The target was a hydrolase of the HAD superfamily from Mycoplasmatota, possibly one domain of a larger protein, and the binder was a nanobody.

Target sequence: MNKNYIFSDVDGTIYGPKFEFTKQTQNFFINKKSEMNFEIIITTGNPFMSRIKNLAEQLQVKYIISSNGALFNDLVNDKEYILSYFNKQNQQNVLDIAKKHNLQVNFWNNKEYFCFNFIENNYFVFNYALLDHSEVKFTNKTHNNILKMELYGHRNDLANAFLELQKNEEFIISFSKDTHIEITTKPISKGYTLEYVCKNIFQENIENVMAVGDSENDISMLSLVGYSYAMANSNKYVKIFAKYHTSAFDQEGVVMAIKDFLYRKSQK

Starting nanobody: QVQLQESGGGLVQAGGSLRLSCVASGRIFSFFSNVWFRQAPGKERKFVAAIVFDVPLYAESVKGRFTISRDNAKNTVHLQMNSLKPEDTAVYYCHSKFGAIGLNYWGKGTQVTVSS

Co-folded model of the target and the binder:
């Protein structure tokens, strides 16, 4: 009997800005996987570092797609897949544009978290990646195997930088909640890596799997899978790309979506 | 599905004005960057003006002469073009981009011809 695979976003889906979920959600993820024959794949824009590693441990999740799909970790077999990264020229292009517009850049490889041009009022953004801010490496240069880059600063500066960054056709660029710019390199998206993992790791058809999310970077996976769910806290544009809708992150929405998915699968 | 339709092009004498409109049909117009490009015959497309994060941005060649604006109630982006020059002659394209996955929406273009 084939296992049911569920690709779940984290921020705005499993938890909100407090990084908290209920004991009921935790118990569901830990205790119901075997009974209901499902597996969760964390699928996040954040790096696989102390915050996300801690979450995976708390929920006993063994598969993680991180950095918007640039990295996949299979903890069952102790394997790590780097699916895309910035070459040094592309990194320098981003750093030069950021310097020109007085923007902070947070960027990382599979092991190290870097910050260029630190802006004091952006200090709290490190919490999405790290439990301990002493892990941040402040830098003025490019580094090996960079998976994703994020730009922070004033809205006008971000708008100008966006137009310059758009000139590089290798970049996949988005705005996240009107607060910052996120960049990965083609062909990387959550959906691209979901499809890669289904085909090459799980030997599963994307028509049979579930995805759930709340934001723009989830659309690539929501538009691909047979069972797609948008959180109630999503904006209307994200909801268009999902077949089904569930309650908000603070109303057990991800658990409700998983139960609905498993019910629908049982009717086939 | 989103579709973009440009209008307002035509023939005008140098020094004159035109107002281009880009109307989006479908369910989505907010959260897109809204950009005007132009393409002269045999040349590559060039940036003209954009609204990004509600910030209007302009190419240096049109700054002070062109004004971009957006009417979200009508799902319409406007490009007011004043003090037109023969070098402004081109097909003008409306472009909207949604998200990191490369959902791009292009209009079919509208011809602007500026005679000397």
């Amino acid at each position: 009997m084939n296992k049911n695979y569920i690709f779940s976003d984290v921020d705005g889906t499993i938890y909100g800005p407090k990084f908290e979920f209920t004991k009921q959600t935790q118990n569901f993820f830990i205790n119901k996987k075997s009974e209901m024959n499902f597996e969760i794949i964390i699928t996040t824009g954040n790096p696989f570092m102390s915050r996300i590693k801690n979450l995976a441990e708390q929920l006993q999740v063994k598969y993680i797609i991180s950095s918007n799909g640039a990295l996949f970790n299979d903890l069952v077999n102790d394997k790590e897949y780097i699916l895309s990264y910035f070459n040094k020229q592309n990194q320098q292009n981003v750093l030069d544009i950021a310097k020109k517009h007085n923007l902070q850049v947070n960027f990382w490889n599979n092991k190290e978290y870097f910050c260029f041009n630190f802006i004091e009022n952006n200090y709290f953004v490190f919490n999405y990646a790290l439990l301990d801010h002493s892990e941040v490496k402040f830098t003025n240069k490019t580094h090996n195997n960079i998976l994703k880059m994020e730009l922070y600063g004033h809205r006008n500066d971000l708008a100008n930088a966006f137009l310059e960054l758009q000139k590089n056709e290798e970049f996949i660029i988005s705005f996240s909640k009107d607060t910052h710019i996120e960049i990965t390199t083609k062909p990387i998206s959550k959906g691209y890596t979901l499809e890669y993992v289904c085909k090459n790791i799980f030997q599963e058809n994307i028509e049979n799997v579930m995805a759930v999310g709340d934001s723009e970077n989830d659309i690539s996976m929501l538009s691909l899978v047979g069972y797609s769910y948008a959180m109630a806290n999503s904006n209307k544009y994200v909801k268009i790309f999902a077949k089904y809708h569930t309650s908000a992150f603070d109303q057990e929405g991800v658990v409700m979506a998983i139960k609905d998915f498993l019910y629908r699968k049982s009717q086939k | 599905q989103v579709q973009l339709q440009e209008s307002g092009g035509g023939l005008v004498q140098a020094g004159g004005s035109l107002r281009l409109s880009c109307v989006a049909s479908g369910r989505i117009f907010s959260f897109f960057s809204n950009v005007w490009f132009r393409q002269a015959p045999g040349k590559e497309r060039k940036f003209v003006a954009a609204i990004v994060f509600d910030v209007p941005l302009y190419a240096e060649s049109v700054k002070g002469r062109f004004t971009i604006s957006r009417d979200n109630a009508k799902n319409t982006v406007h490009l007011q073009m004043n003090s037109l020059k023969p070098e402004d002659t081109a097909v003008y394209y409306c472009h909207s981009k949604f998200g990191a996955i490369g959902l791009n929406y292009w209009g079919k273009g509208t011809q602007v011809t500026v005679s000397s």

The site spanned a target helix running from Arg155 to Gln166, a strand bearing Ser174 and Phe175, and a helical patch including Ile219, Tyr237 and Phe241. Nanobody numbering is sequential along the chain. All structures and binding outcomes described here were computed, not measured.

Each candidate was made from the baseline, the best design so far, and compared with it. Replacements always refer to the nanobody, and the residues they touch belong to the target.

## Candidate 1

Phe53→Glu/Ile101→Leu altered two loops. In CDR2, Phe53 had touched Arg155, Leu158, Phe175 and Asp178, with a backbone hydrogen bond to Arg155. In CDR3, Ile101 had rested on Ile219 and Ser220.

Predicted affinity decreased sharply, and no reliable pose emerged. A carboxylate among nonpolar groups and near Asp178 was a plausible cause, though neither replacement was tested alone.

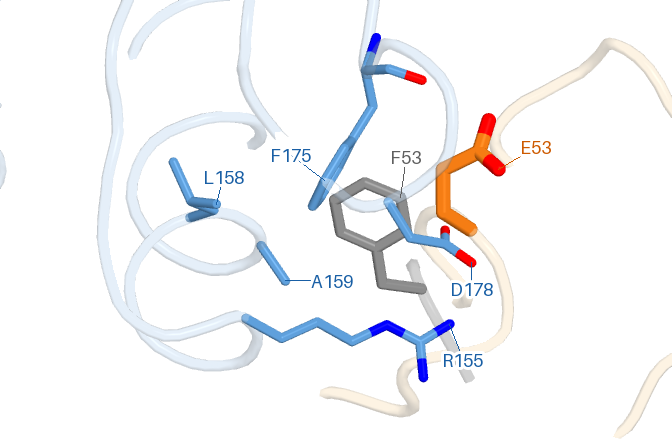
Phe53→Glu near Arg155, Leu158, Phe175 and Asp178, with the old side chain gray, the new one orange and target residues blue. Only one of the repeated predictions is pictured each time, with dashes for its possible hydrogen bonds; the text counts only contacts that most of the models share.

## Candidate 2

Ile28→Leu/Leu57→Val changed a CDR1 residue lying on Tyr237 and Ile240 and a CDR2 residue covering Ala159, Asn160 and Leu163.

The pair was predicted to be harmless, and the baseline stood. Leu28 moved to Phe241, while the shorter Val57 kept only Leu163. Both positions apparently tolerated another aliphatic shape.

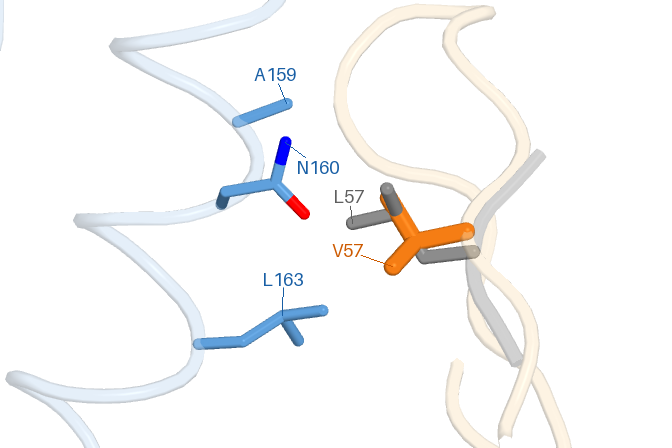
Leu57→Val beside Ala159, Asn160 and Leu163.

## Candidate 3

In Val55→Ile/Ile101→Thr, the CDR2 valine had met Arg155, Asn156 and Ala159, and the isoleucine Ile219 and Ser220.

Predicted affinity hardly moved, so neither was kept. Ile55 retained the same partners and Thr101 only grazed Ile219, suggesting that close packing at 101 was dispensable here.

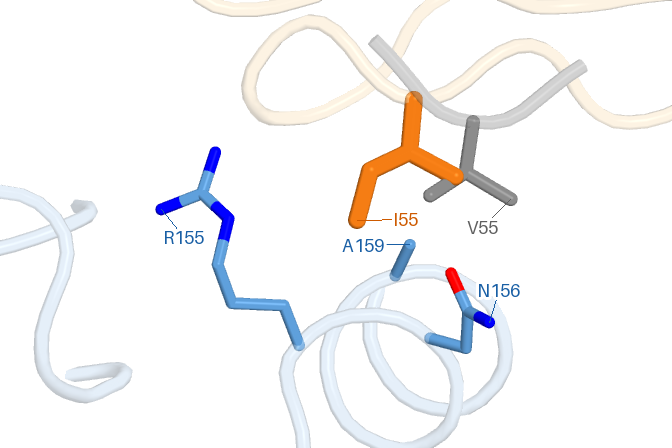
Val55→Ile beside Arg155, Asn156 and Ala159.

## Candidate 4

Ile28→Pro/Phe31→Gly both fell in CDR1. Ile28 had touched Tyr237 and Ile240, whereas Phe31 had no persistent partner.

The candidate performed like the baseline in silico and was not adopted. Pro28 preserved both contacts, Gly31 brushed Phe175 and Glu216, and nanobody Phe32 took over from Ser30 against Tyr237. The loop seemed able to rearrange at little cost.

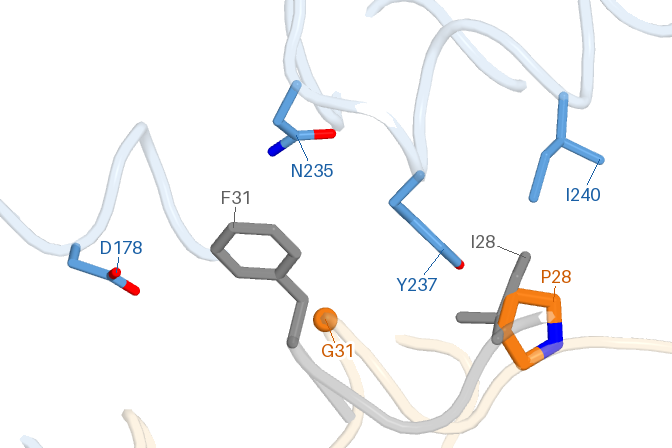
Ile28→Pro/Phe31→Gly with Asp178, Asn235, Tyr237 and Ile240.

## Candidate 5

Phe31→Pro/Ala50→Pro replaced the unengaged phenylalanine and a CDR2 alanine that sat against Leu163.

The combination was computed to be strongly unfavorable and gave no dependable pose. Proline restricts the backbone and lacks an amide hydrogen, so either replacement could have distorted the binding surface.

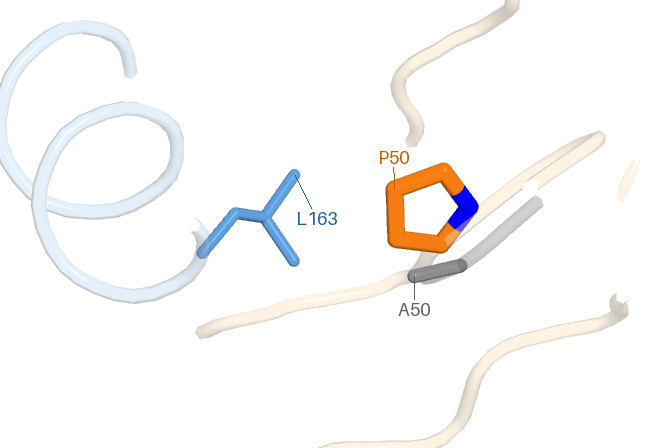
Ala50→Pro next to Leu163.

## Candidate 6

Val52→Thr changed a CDR2 residue nestled among Ala159, Phe162, Leu163 and Phe175.

This single replacement was expected to reduce affinity greatly, and the complex could not be placed with confidence. Threonine matches valine in shape but trades a methyl for a hydroxyl, which probably lost water without finding a partner in this nonpolar cluster.

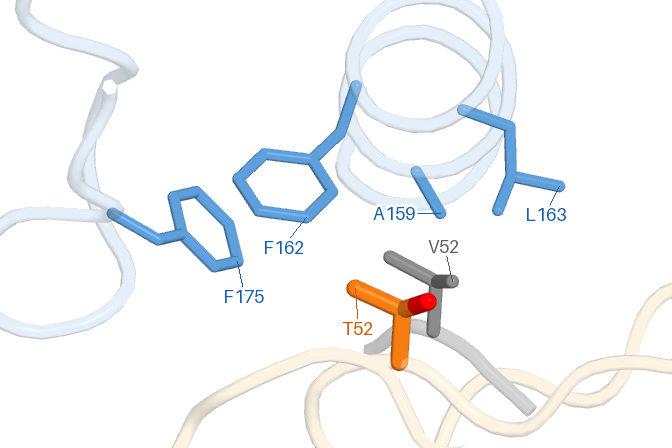
Val52→Thr among Ala159, Phe162, Leu163 and Phe175.

## Candidate 7

Val52→Asp/Leu57→His involved the same valine and the leucine over Ala159, Asn160 and Leu163.

The candidate underperformed badly in silico, with no credible pose. A buried charge at 52 would fit the threonine result, although His57 may have contributed.

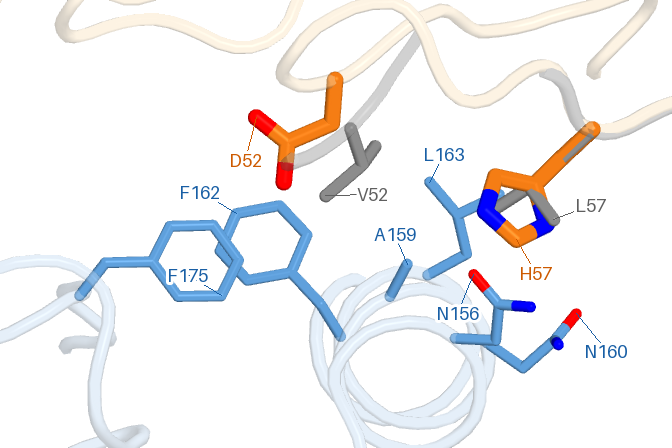
Val52→Asp/Leu57→His overlaid on the baseline pose, near Ala159, Asn160, Phe162, Leu163 and Phe175.

## Candidate 8

Ala100→Ile enlarged a CDR3 residue that had touched only Ser174.

Predicted affinity increased markedly, and this became the baseline. Ile100 reached Ser220 as well as Ser174, while nanobody Ser33 gained a hydrogen bond to Gln166 and Phe53 shifted its packing from Arg155 toward Phe162. The branched side chain may have filled spare room and settled the neighboring loops.

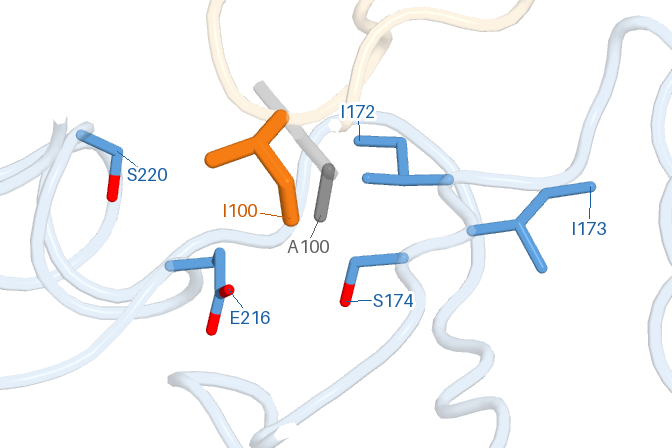
Ala100→Ile with Ile172, Ile173, Ser174, Glu216 and Ser220.

## Candidate 9

Phe31→His replaced a ring that, in the new baseline, lay against Tyr237.

The replacement was predicted to be harmful and was dropped. His31 kept that contact and added a hydrogen bond to Tyr237, but nanobody Ile100 left Ser220. The new bond perhaps failed to repay the cost of desolvating a more polar ring.

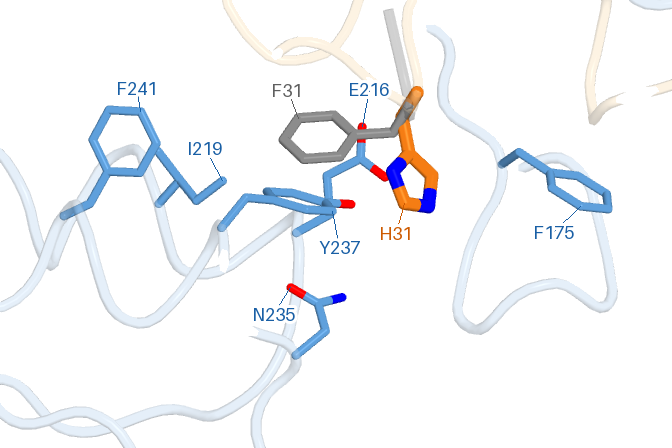
Phe31→His near Glu216, Ile219, Tyr237 and Phe241.

## Candidate 10

Phe53→Ala removed a ring then surrounded by Leu158, Ala159, Phe162, Phe175 and Ile181.

Predicted affinity fell steeply. Ala53 kept the backbone hydrogen bond to Arg155 but packed only against Phe175. The position's value therefore seemed to lie largely in filling the hydrophobic pocket.

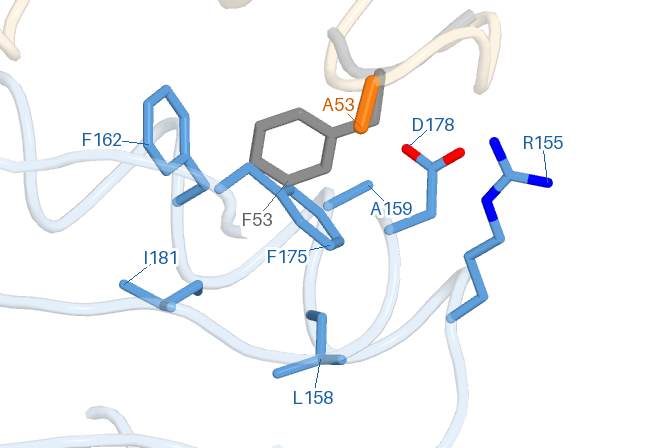
Phe53→Ala amid Arg155, Leu158, Ala159, Phe162, Phe175 and Ile181.

## Candidate 11

Phe31→Trp enlarged the ring next to Tyr237.

The candidate underperformed in silico. Trp31 found no stable partner, and CDR3 lost contacts with Ile219 and Ser220. The indole may have fitted poorly and disturbed the adjacent loop.

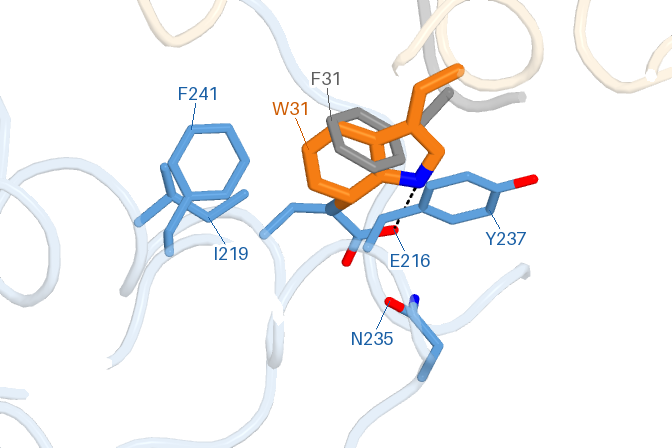
Phe31→Trp near Glu216, Ile219, Tyr237 and Phe241.

## Candidate 12

Ile100→Ala/Ile101→Leu restored alanine at the position touching Ser174 and Ser220 and reshaped its neighbor, which lay on Ile219, Ser220 and Phe241.

Predicted affinity was essentially unchanged, and both isoleucines stayed. Ala100 made only glancing contacts, while Leu101 held Ile219 and Ser220. Given the earlier gain from Ile100, leucine may have compensated, but the contacts did not explain the tie.

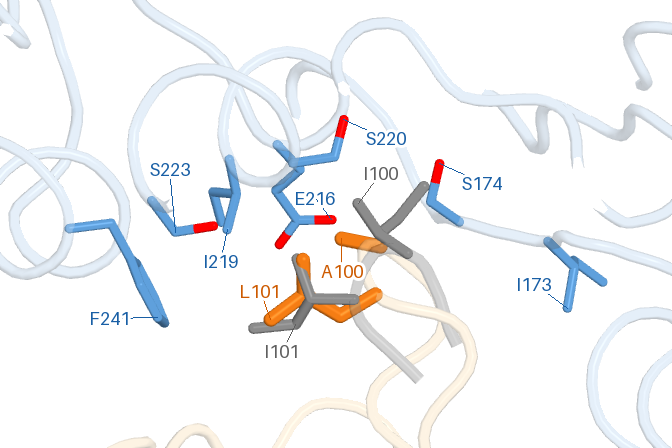
Ile100→Ala/Ile101→Leu with Ser174, Ile219, Ser220 and Phe241.

## Candidate 13

Ser33→Arg/Phe53→Gln replaced the CDR1 serine hydrogen-bonded to Gln166 and the ring in the pocket by Phe162 and Phe175.

The pair was computed to be highly unfavorable, leaving no trustworthy pose. Glutamine likely suited the pocket poorly, and arginine may have crowded the helix; their effects could not be separated.

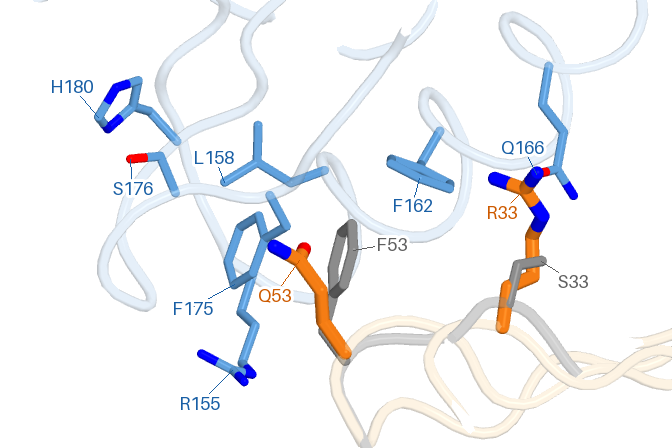
Ser33→Arg/Phe53→Gln overlaid on the baseline pose, near Arg155, Leu158, Phe162, Gln166 and Phe175.

## Candidate 14

Phe31→Asp/Ile100→Pro changed the ring against Tyr237 and the side chain against Ser174 and Ser220.

A large decrease in affinity was predicted. Asp31 still touched Tyr237 but sat close to the like-charged Glu216. Pro100 exchanged Ser220 for Glu216, and the bond from nanobody Ser33 to Gln166 disappeared. Repulsion and a constrained CDR3 were both possible causes.

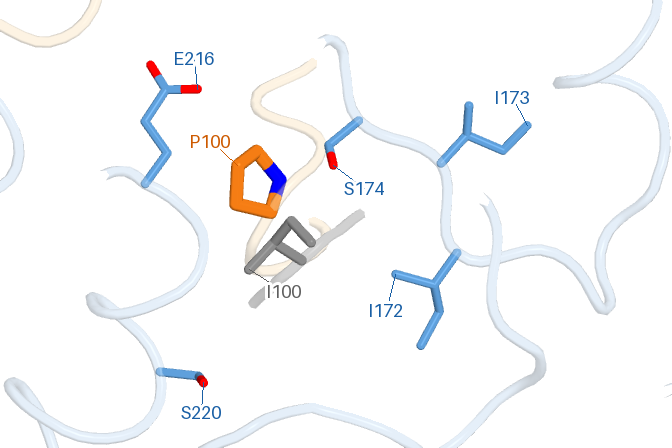
Ile100→Pro with Ile172, Ile173, Ser174, Glu216 and Ser220.

## Candidate 15

Phe98→Leu/Ile100→Gly shrank two CDR3 residues, the first resting on Ile219 and the second on Ser174 and Ser220.

These replacements were expected to reduce affinity. The pose shifted, Leu98 had no lasting contact, and Gly100 merely skimmed the target. Lost bulk and added flexibility together may have loosened the loop.

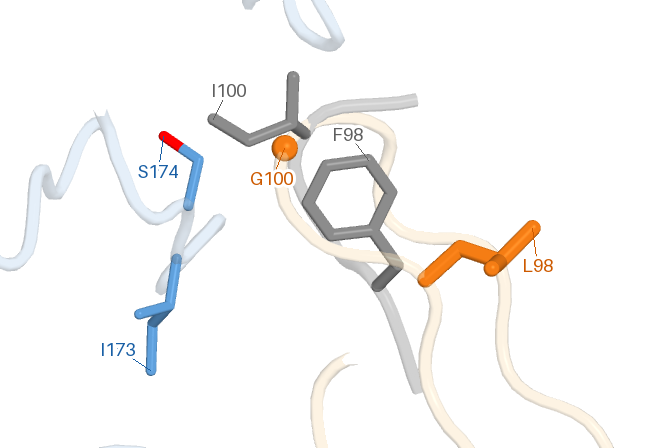
Phe98→Leu/Ile100→Gly near Ile173 and Ser174, with the baseline nanobody overlaid on the candidate's pose.

## Candidate 16

Lys97→Tyr/Gly102→Asn also lay in CDR3. Lys97 had only brushed Gln166 and Glu169, and Gly102 had no regular partner.

The candidate outperformed the baseline in silico and replaced it. Tyr97 packed against Phe162 and Gln166, Asn102 grazed Lys186, and framework Asn72 gained a hydrogen bond to Tyr237. Aromatic cover for Phe162 was an appealing explanation, but neither replacement was isolated.

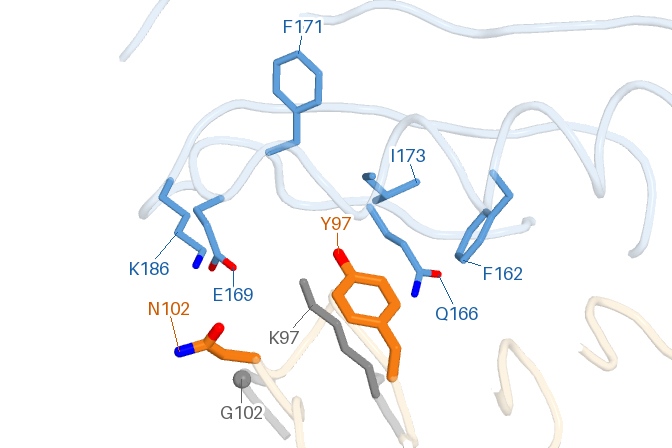
Lys97→Tyr/Gly102→Asn with Phe162, Gln166, Glu169 and Lys186.

## Candidate 17

Phe31→His/Phe53→Ala replaced one ring touching Glu216 and Tyr237 and another touching Leu158, Ala159, Phe162 and Phe175.

The pair was predicted to be very harmful and was not kept. His31 retained only Tyr237, Ala53 only Phe175 and its backbone bond to Arg155, and nanobody Phe29 lost Tyr237, Ile240 and Phe241. The emptied pocket probably mattered most, judging from the single replacements.

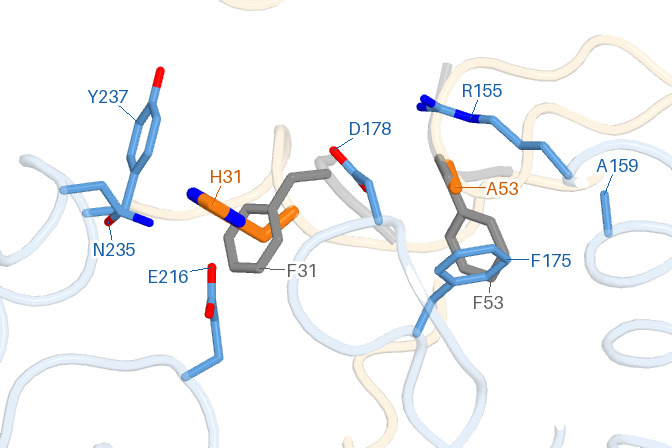
Phe31→His/Phe53→Ala with Arg155, Ala159, Phe175, Glu216 and Tyr237.

## The resulting design

The best design was candidate 16, carrying Lys97→Tyr/Ala100→Ile/Gly102→Asn. It far outperformed the starting nanobody in silico, with a confidently predicted interface.

Final nanobody: QVQLQESGGGLVQAGGSLRLSCVASGRIFSFFSNVWFRQAPGKERKFVAAIVFDVPLYAESVKGRFTISRDNAKNTVHLQMNSLKPEDTAVYYCHSYFGIINLNYWGKGTQVTVSS

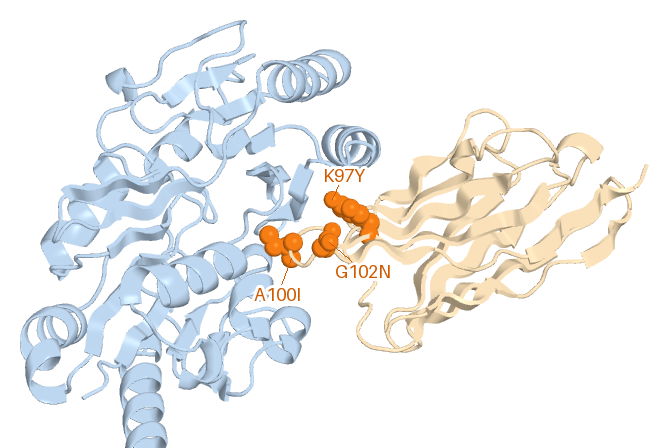
The final complex, with the target pale blue, the nanobody pale orange and side chains differing from the start as orange spheres.

## What the target asked of a binder

The predictions favored a hydrophobic CDR2 core, with nanobody Val52 against target Ala159 and Phe162, and Phe53 filling the pocket of Leu158, Phe162 and Phe175. In CDR3 they favored branched, nonpolar Ile100 by target Ser174, although alanine sufficed alongside Leu101, and Tyr97 over target Phe162, tested together with Asn102. Nanobody positions 28, 55, 57 and 101 tolerated modest changes in paired replacements.

Once Ile100 was present, phenylalanine was preferred at nanobody position 31 over histidine or tryptophan. The predictions argued against polarity at 52 and loss of the ring at 53. Less certainly, because the replacements came in pairs, they also disfavored an acid near target Glu216, proline at nanobody positions 31, 50 or 100, and shrinking 98 and 100 together.